# A nanobody against a Champsocephalus pyrin domain

The target is a pyrin domain-containing protein from the icefish genus Champsocephalus, and the sequence used here may be just one domain of it. The site is a largely helical surface that mixes charged and nonpolar side chains, flanked by a loop and by the C-terminal tail of the chain.

Target sequence: MVDKLLLGTLEDLDKGDFGTFKGFLSQENLDGVKPIAVSKLEDASRGQTVTRMTRSYGGEMAVEVAVKILKEMSNMKAAEKLTKKYAGAVDVS

Starting nanobody (VHH): QVQLVESGGALVQPGGSLRLSCAASGFTYIIYLMRWYRQAPGKEREWVAGMLSVVEKTSYEDSVKGRFTISRDDARNTVYLQMNSLKPEDTAVYYCNVRSLSEYWGQGTQVTVSS

The two are predicted to dock like this:
Amino acid sequence: MVDKLLLGTLEDLDKGDFGTFKGFLSQENLDGVKPIAVSKLEDASRGQTVTRMTRSYGGEMAVEVAVKILKEMSNMKAAEKLTKKYAGAVDVS
Amino acid sequence: QVQLVESGGALVQPGGSLRLSCAASGFTYIIYLMRWYRQAPGKEREWVAGMLSVVEKTSYEDSVKGRFTISRDDARNTVYLQMNSLKPEDTAVYYCNVRSLSEYWGQGTQVTVSS
């Protein structure tokens, strides 16, 4: 479930924005986010990137990190789309 | 050192209100899910309310809907449970639960609703 949501989100990003997204994943100064090593990201496909995010953060946290990064990129459309899809699918209990 | 500390539990009359607080400290990474549970004597711990952080979705157990509100103060890294129109059946130890990279529990705070 979560991996399909993340993959769809990254597939909607053009090549430049996907590269910027991976850049944020490796930054140590993104508050509250554990960075993923550049060597694991620089040639990673969108699918490989989703796998590395879910392994680093767990599925639910990976979505929260993705929303945070999309907001940092000022891609509010992508952030809101992911937020709505996740909120409709997640059990808070 | 990760720590969750609940406070605000008290003895209150039926119809009264309380606000519980859960102060989180020592967390390096985001807390993405915040929940309140409660456990009455002789019963299993039950989920009461939850909220997602960035997504800002809240949800409640049916018996508390409209009476309880979960919220947070990002600046203080604190989760709240506002409890209104309290009933004797709300008597329990209330526990804070959060998820970051792992799941964490507080020690609990006693709420007693009695005449």

All structures and binding outcomes described here are computational predictions, not measurements. Numbering runs sequentially along each chain, without an antibody scheme. Substitutions are always in the nanobody, and each variant is built on and compared with the working design, the best one so far.

## The edges of the site and the helical face

Lys57Asp + Ser100Thr is strongly disfavored by the calculation. In the starting design, Lys57 of CDR2 hydrogen-bonds to the backbone of target Ala87 and Val90, while Ser100 of CDR3 only grazes target Met61. The variant has no reliable pose. Aspartate cannot donate hydrogen bonds as lysine does, which makes it the likelier cause, although this pair does not separate the two.

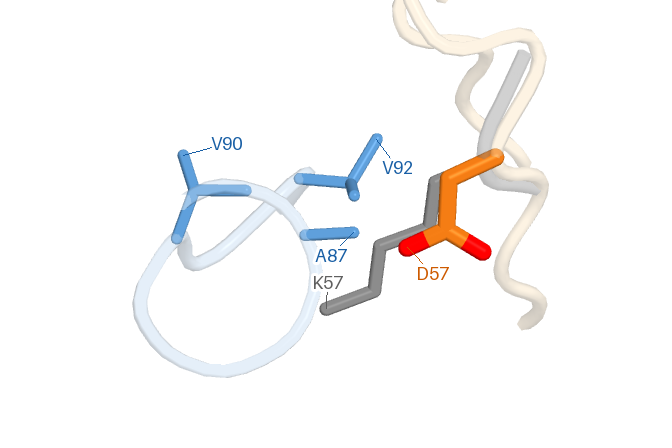
Lys57Asp laid onto the earlier pose, with the old side chain gray, the new one orange, and target Ala87, Val90 and Val92 blue. These views use one predicted model apiece and draw its polar contacts as dashes; only those that persist from model to model count as bonds in the text.

Tyr32Ala ranks far lower than the starting design. This CDR1 tyrosine lies across target Glu60, Met61 and Glu64, and without it the nanobody cannot be placed with confidence. A methyl group presumably covers too little of the helix.

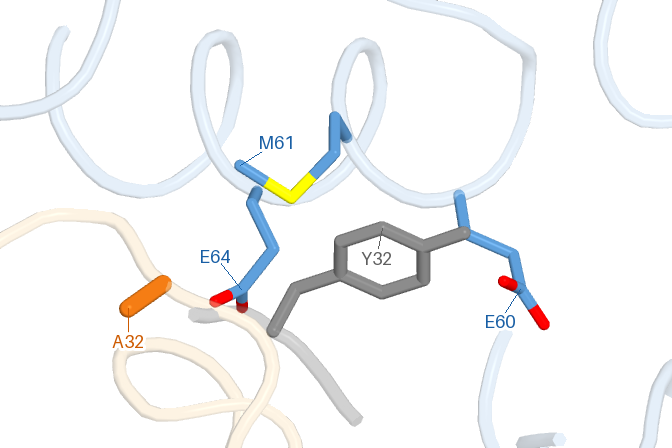
Tyr32Ala beside target Glu60, Met61 and Glu64.

Ile30Phe is expected to enhance affinity greatly. Ile30, in CDR1, touches target Gly32 and Met61 and makes a main-chain hydrogen bond with that glycine. Phenylalanine keeps all this and also reaches target Val33, Glu64, Val65 and Lys68. The ring appears to fill the space between loop and helix, where even charged residues offer nonpolar stems. In CDR2, Leu52 picks up target Glu64 and Val54 picks up target Lys68. This variant becomes the working design.

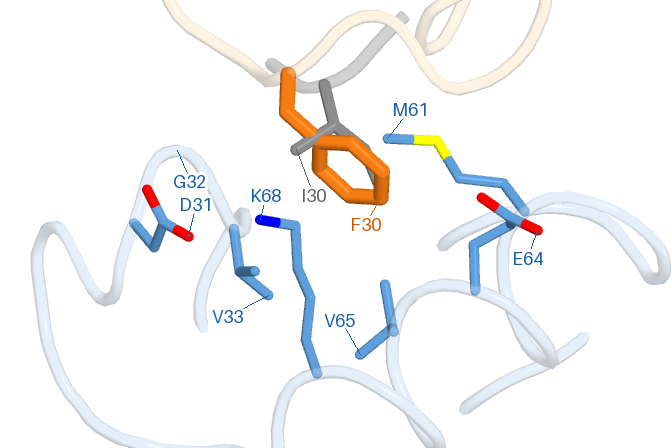
Ile30Phe among target Gly32, Val33, Met61, Glu64, Val65 and Lys68.

Gly50Ala + Leu52Tyr, both in CDR2, gives a much poorer predicted binder. Leu52 sits against target Glu64, Tyr86 and Val92; tyrosine gives up the first two, touches target Val90 and hydrogen-bonds to target Glu60. Ala50 meets target Val92, while nanobody Arg35 loses its hydrogen bond to the backbone of target Ser93. The added bulk may shift the tail, at a cost that the new contacts do not repay.

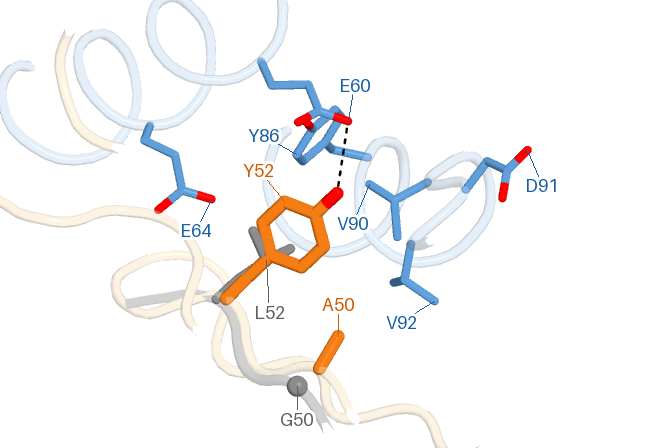
Gly50Ala + Leu52Tyr with target Glu60, Glu64, Tyr86, Val90 and Val92.

## CDR1 and the target loop

Tyr29Trp + Tyr32Asp is expected to hurt badly. In the working design, Tyr29 rests on the target loop from Gly32 to Lys34, and Tyr32 now hydrogen-bonds to target Glu60 as well as covering the helix. No dependable pose emerges for the variant. An aspartate between two target glutamates is plausibly repelled, and the tryptophan's share is unknown.

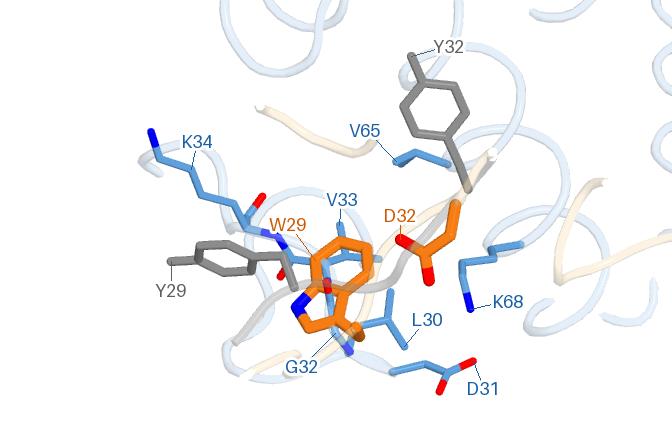
Tyr29Trp + Tyr32Asp laid onto the earlier pose, near target Leu30 to Lys34, Val65 and Lys68.

Tyr29Glu + Lys57Leu ranks lower, and the nanobody adopts a different pose. Glu29 makes no lasting contact where tyrosine lay on the loop. Leu57 cannot form the lysine's hydrogen bonds and lies instead against target Ala79, Glu80 and Thr83. Loosening both edges of the site at once probably allows the shift.

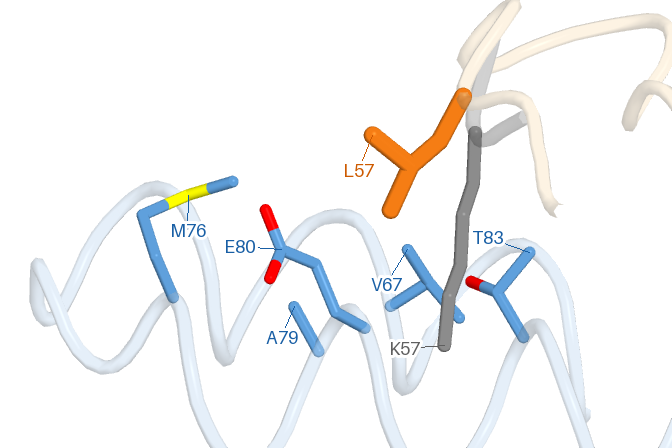
Lys57Leu, with the earlier nanobody laid onto the new pose, near target Ala79, Glu80 and Thr83.

The calculation strongly disfavors Phe30Met + Leu33Ala. Methionine keeps the main-chain bond to target Gly32 but misses target Val33, Val65 and Lys68, suggesting that a flexible chain fills this space less well than a ring. Ala33 loses the leucine's contact with target Val92, and nanobody Arg35 moves its hydrogen bond from target Ser93 to Val92. Either substitution could contribute.

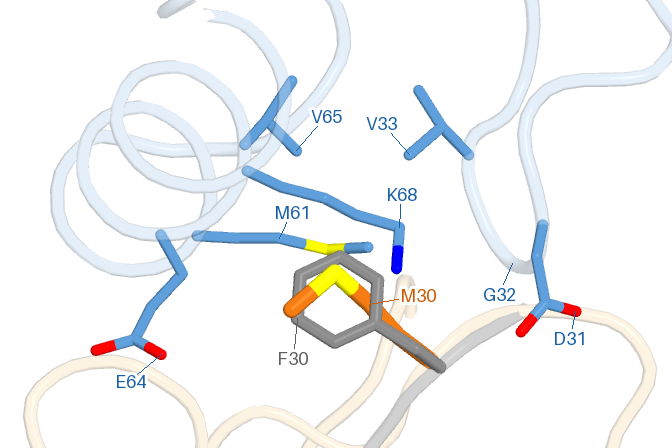
Phe30Met with target Gly32, Val33, Met61, Glu64, Val65 and Lys68.

## CDR3 and the flanks of CDR2

Gly50Arg + Leu101Val is expected to reduce affinity sharply. Gly50 just brushes target Val92, and Leu101 of CDR3 leans on target Tyr57 and Met61. With no trustworthy pose for the variant, one can only infer that arginine crowds the tail, that valine is too short, or both.

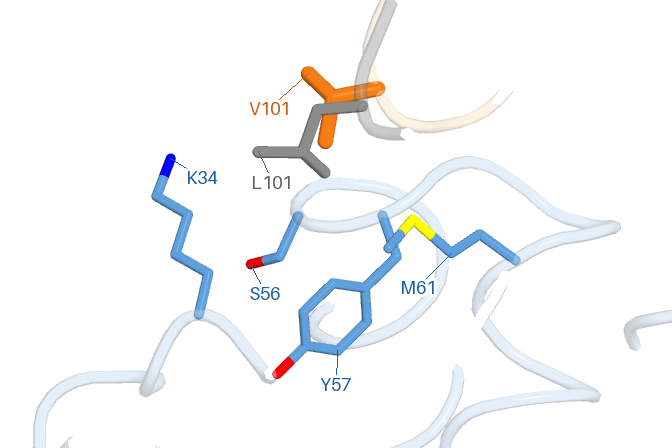
Leu101Val laid onto the earlier pose, beside target Lys34, Ser56, Tyr57 and Met61.

Thr58Ile + Leu101Phe is a better predicted binder. Phe101 retains target Tyr57 and Met61 and adds target Lys34, and an aromatic ring suits a patch built of tyrosine, methionine and a lysine stem. Nanobody position 58 has no persistent contact before or after, and Val55 lets go of target Thr83. The phenylalanine is the more visible explanation, though it is not tested alone. Both substitutions enter the working design.

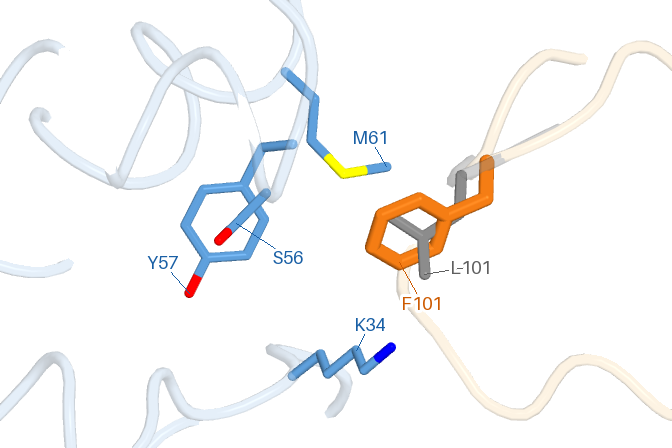
Leu101Phe beside target Lys34, Ser56, Tyr57 and Met61.

Glu56Gly + Ser59Gly is favored by the calculation, and both are carried forward. The contacts do not explain why: position 56 has no steady partner in either form, and position 59 only skims target Val92. Greater backbone freedom in CDR2, or less negative charge facing an acidic helix, is possible but conjectural.

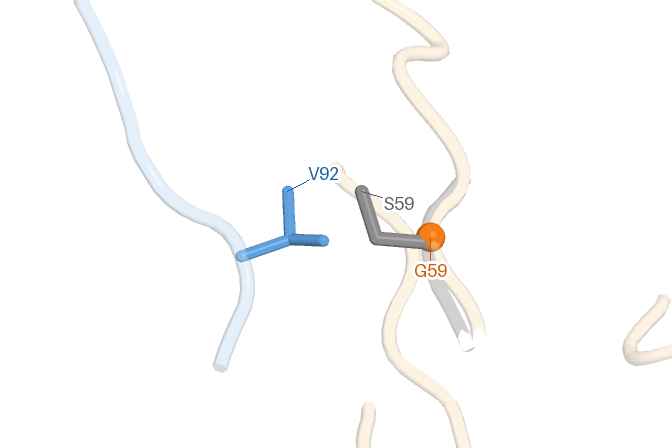
Ser59Gly next to target Val92.

## The loop–helix pocket and the tail

Phe30Tyr + Gly50Met ranks far below the working design. Phe30 is surrounded by target Val33, Met61, Glu64, Val65 and Lys68, and Gly50 lies close to target Val92. The variant's placement is uncertain. A hydroxyl may be hard to bury in the pocket, but methionine crowding the tail could equally account for the result.

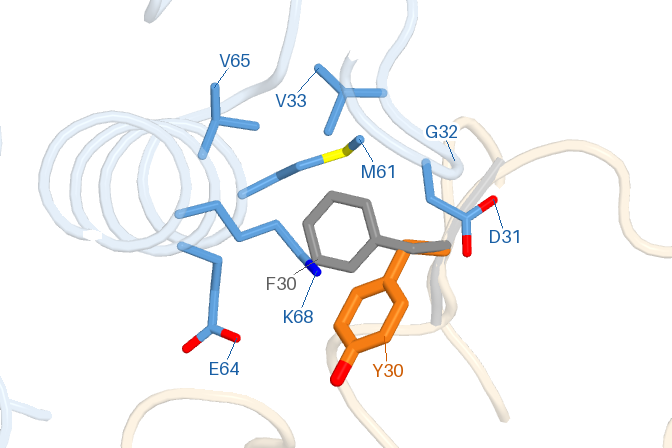
Phe30Tyr among target Val33, Met61, Glu64, Val65 and Lys68.

Phe30Thr + Lys57Tyr is a far poorer predicted binder, again without a reliable pose. A small polar residue replaces the ring in the pocket, and a rigid ring replaces the lysine that bonds to target Ala87 and Val90. Two attachment points are probably weakened together.

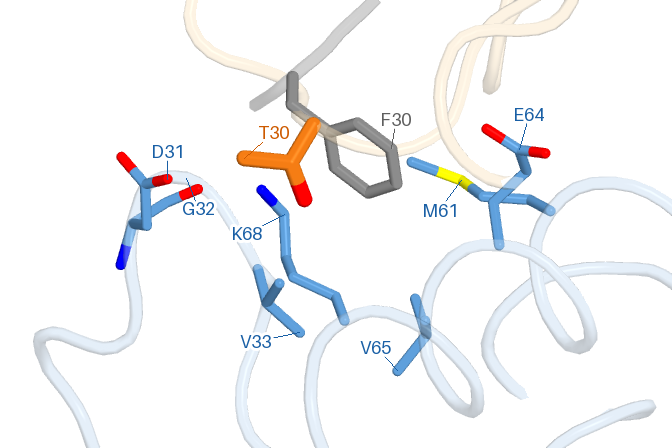
Phe30Thr laid onto the earlier pose, with target Gly32, Val33, Met61, Glu64, Val65 and Lys68.

Met51Phe is expected to hurt severely. This CDR2 methionine hardly meets target Val92, yet the variant finds no convincing pose, so direct contacts offer little explanation. The position usually faces a nanobody's core, where a stiff ring might distort the base of the loop.

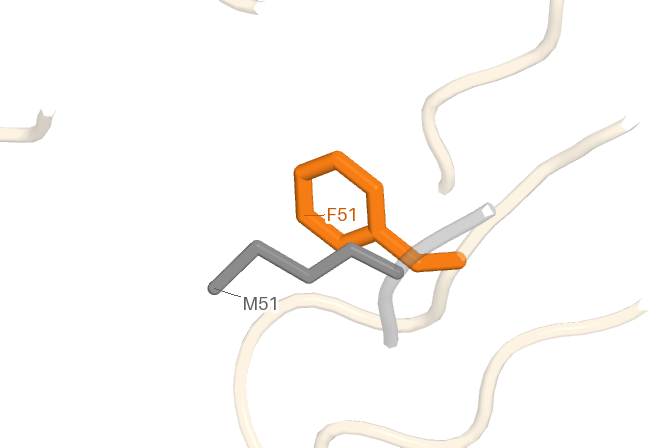
Met51Phe, with no target residue close enough to be drawn.

Arg35Ile + Ile58Gly is heavily disfavored by the calculation. Arg35 hydrogen-bonds to the backbone of target Ser93, which an isoleucine side chain cannot do, while Ile58 makes only glancing contact with target Val92. The variant cannot be placed reliably. Release of the tail is a reasonable guess, though another glycine may also leave CDR2 too slack.

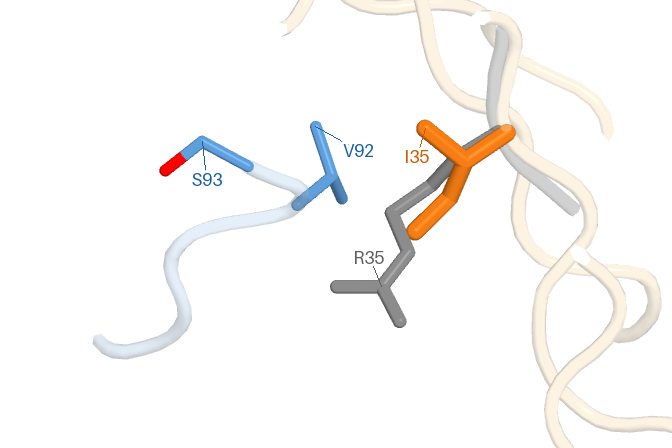
Arg35Ile laid onto the earlier pose, near target Val92 and Ser93.

## The acidic helix and the approach to the tail

Leu52Ile + Val55Pro ranks much lower. In the working design, the backbones of Ser53, Val54 and Val55 all hydrogen-bond to target Glu64. Proline has no amide hydrogen to donate, and the bonds from positions 55 and 53 both disappear. Ile52 touches target Val90 and Val92, and neither new residue keeps target Glu64 or Tyr86. The pair seems to undo the loop's fit around the glutamate.

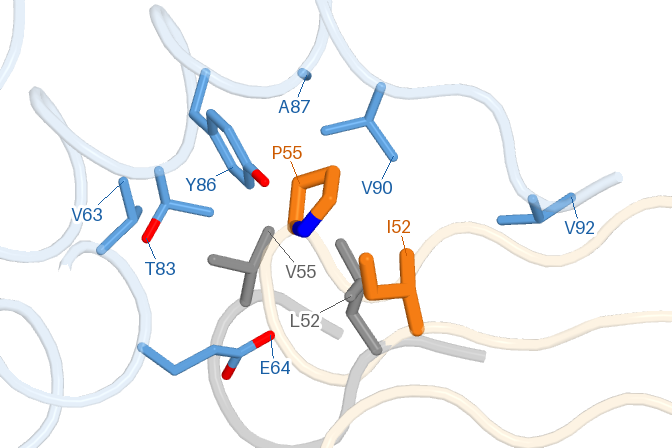
Leu52Ile + Val55Pro with target Glu64, Thr83, Tyr86, Ala87, Val90 and Val92.

Phe30Ile + Leu52Ile is expected to reduce affinity greatly. Ile30 keeps its main-chain bond but touches only target Gly32 and Glu64, and Ile52 again leaves target Glu64 and Tyr86. The hydrogen bonds from Tyr32 to target Glu60 and from Ser53 to target Glu64 are lost. Both Ile52 variants lose the latter, hinting that a β-branched residue here disturbs CDR2.

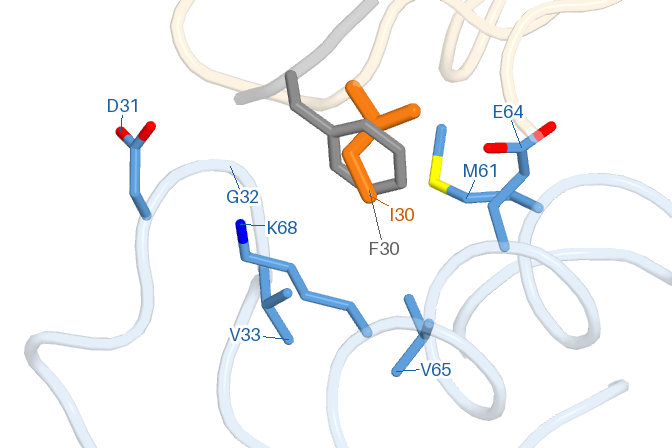
Phe30Ile among target Gly32, Val33, Met61, Glu64, Val65 and Lys68.

With Leu52Tyr + Ser100Asp, the nanobody is a much poorer predicted binder. Tyr52 again hydrogen-bonds to target Glu60 and gives up target Tyr86, and nanobody Tyr29 slips off target Val33. Asp100, like the serine, scarcely reaches target Met61. Every replacement of Leu52 loses target Tyr86, so that contact may matter, though the extra negative charge could also count here.

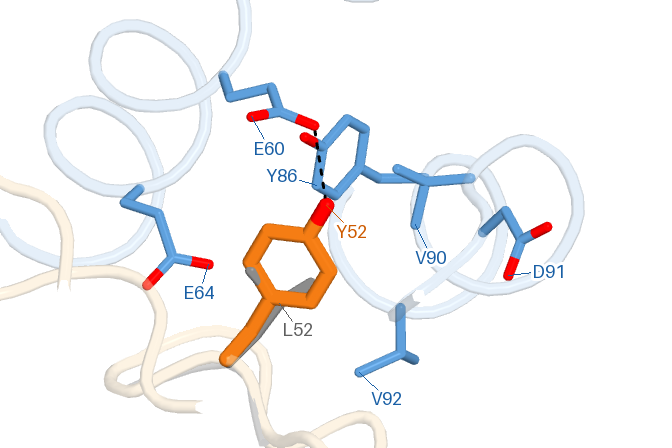
Leu52Tyr with target Glu60, Glu64, Tyr86, Val90 and Val92.

Tyr32Arg is strongly disfavored by the calculation. Arginine still contacts target Glu60, Met61 and Glu64, and it forms a salt bridge with the first. However, nanobody Leu52 comes away from target Glu64 and Tyr86, and Ser53 loses its hydrogen bond, while contacts appear with target Thr83, Val90 and Val92. The tyrosine ring apparently helps to seat CDR2 in a way that a complementary charge does not.

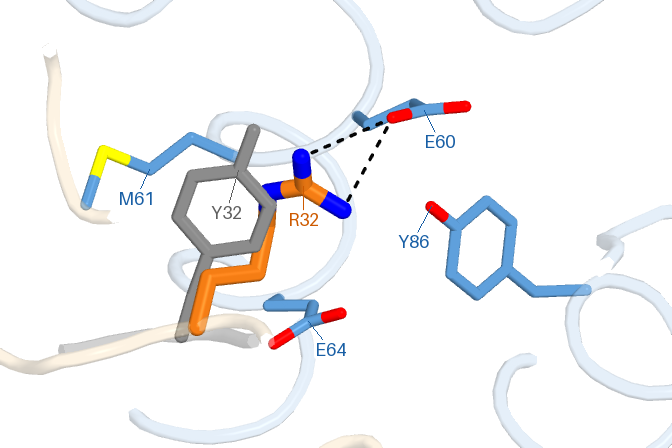
Tyr32Arg beside target Glu60, Met61, Glu64 and Tyr86.

Lys57Asp on its own ranks far lower. Aspartate still touches target Ala87, but loses target Val92 and both hydrogen bonds to the target backbone. New contacts from Leu33 to target Val92 and from Val55 to target Thr83 do not compensate. The carbonyls at this helix end probably suit a long, positively charged donor, which also fits the leucine and tyrosine variants.

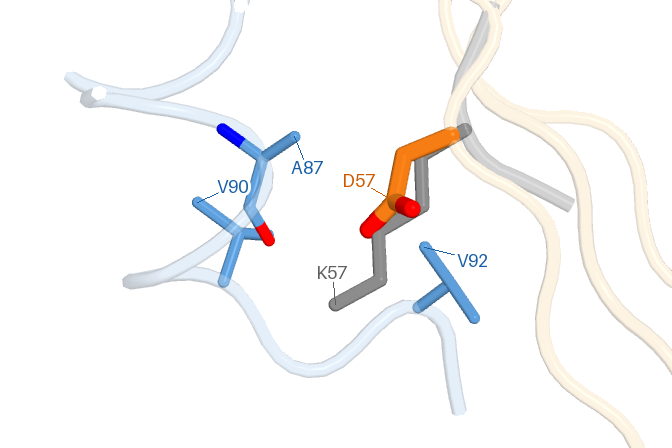
Lys57Asp near target Ala87, Val90 and Val92.

## The interface as a whole

The best design is Ile30Phe + Glu56Gly + Thr58Ile + Ser59Gly + Leu101Phe. It ranks far higher than the start, and its interface is predicted with confidence.

Final sequence: QVQLVESGGALVQPGGSLRLSCAASGFTYFIYLMRWYRQAPGKEREWVAGMLSVVGKIGYEDSVKGRFTISRDDARNTVYLQMNSLKPEDTAVYYCNVRSFSEYWGQGTQVTVSS

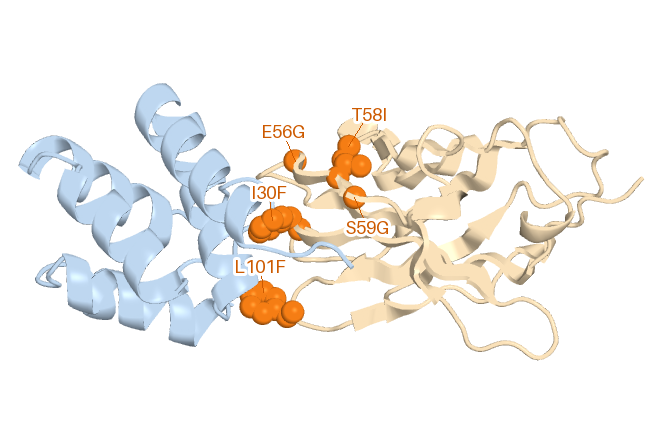
The final complex, with the target pale blue, the nanobody pale orange, and side chains that differ from the start as orange spheres.

The predictions favor aromatic rings over the target's loop and adjoining helix. The clearest cases are Phe30 in the pocket between them and Tyr32 across target Glu60, Met61 and Glu64. Tyr29 on the loop and Phe101 against target Tyr57 fit the pattern, although their evidence comes from paired substitutions.

In CDR2, they favor leucine at position 52 against target Tyr86, a backbone at 53 to 55 free to bond with target Glu64, and methionine retained at 51. Toward the tail, the preferred side chains are long, positive donors to the target backbone: Lys57 and, less certainly, Arg35. Glycines at 56 and 59 are favored as a pair, for unclear reasons.

By the same predictions, a design should avoid non-aromatic residues at 30, small or charged residues at 32, and an acid at 57. Bulk at 50, tyrosine or isoleucine at 52, and proline at 55 also look unfavorable, though none is tested alone. On this surface, a new hydrogen bond or salt bridge is not expected to help if the surrounding fit suffers.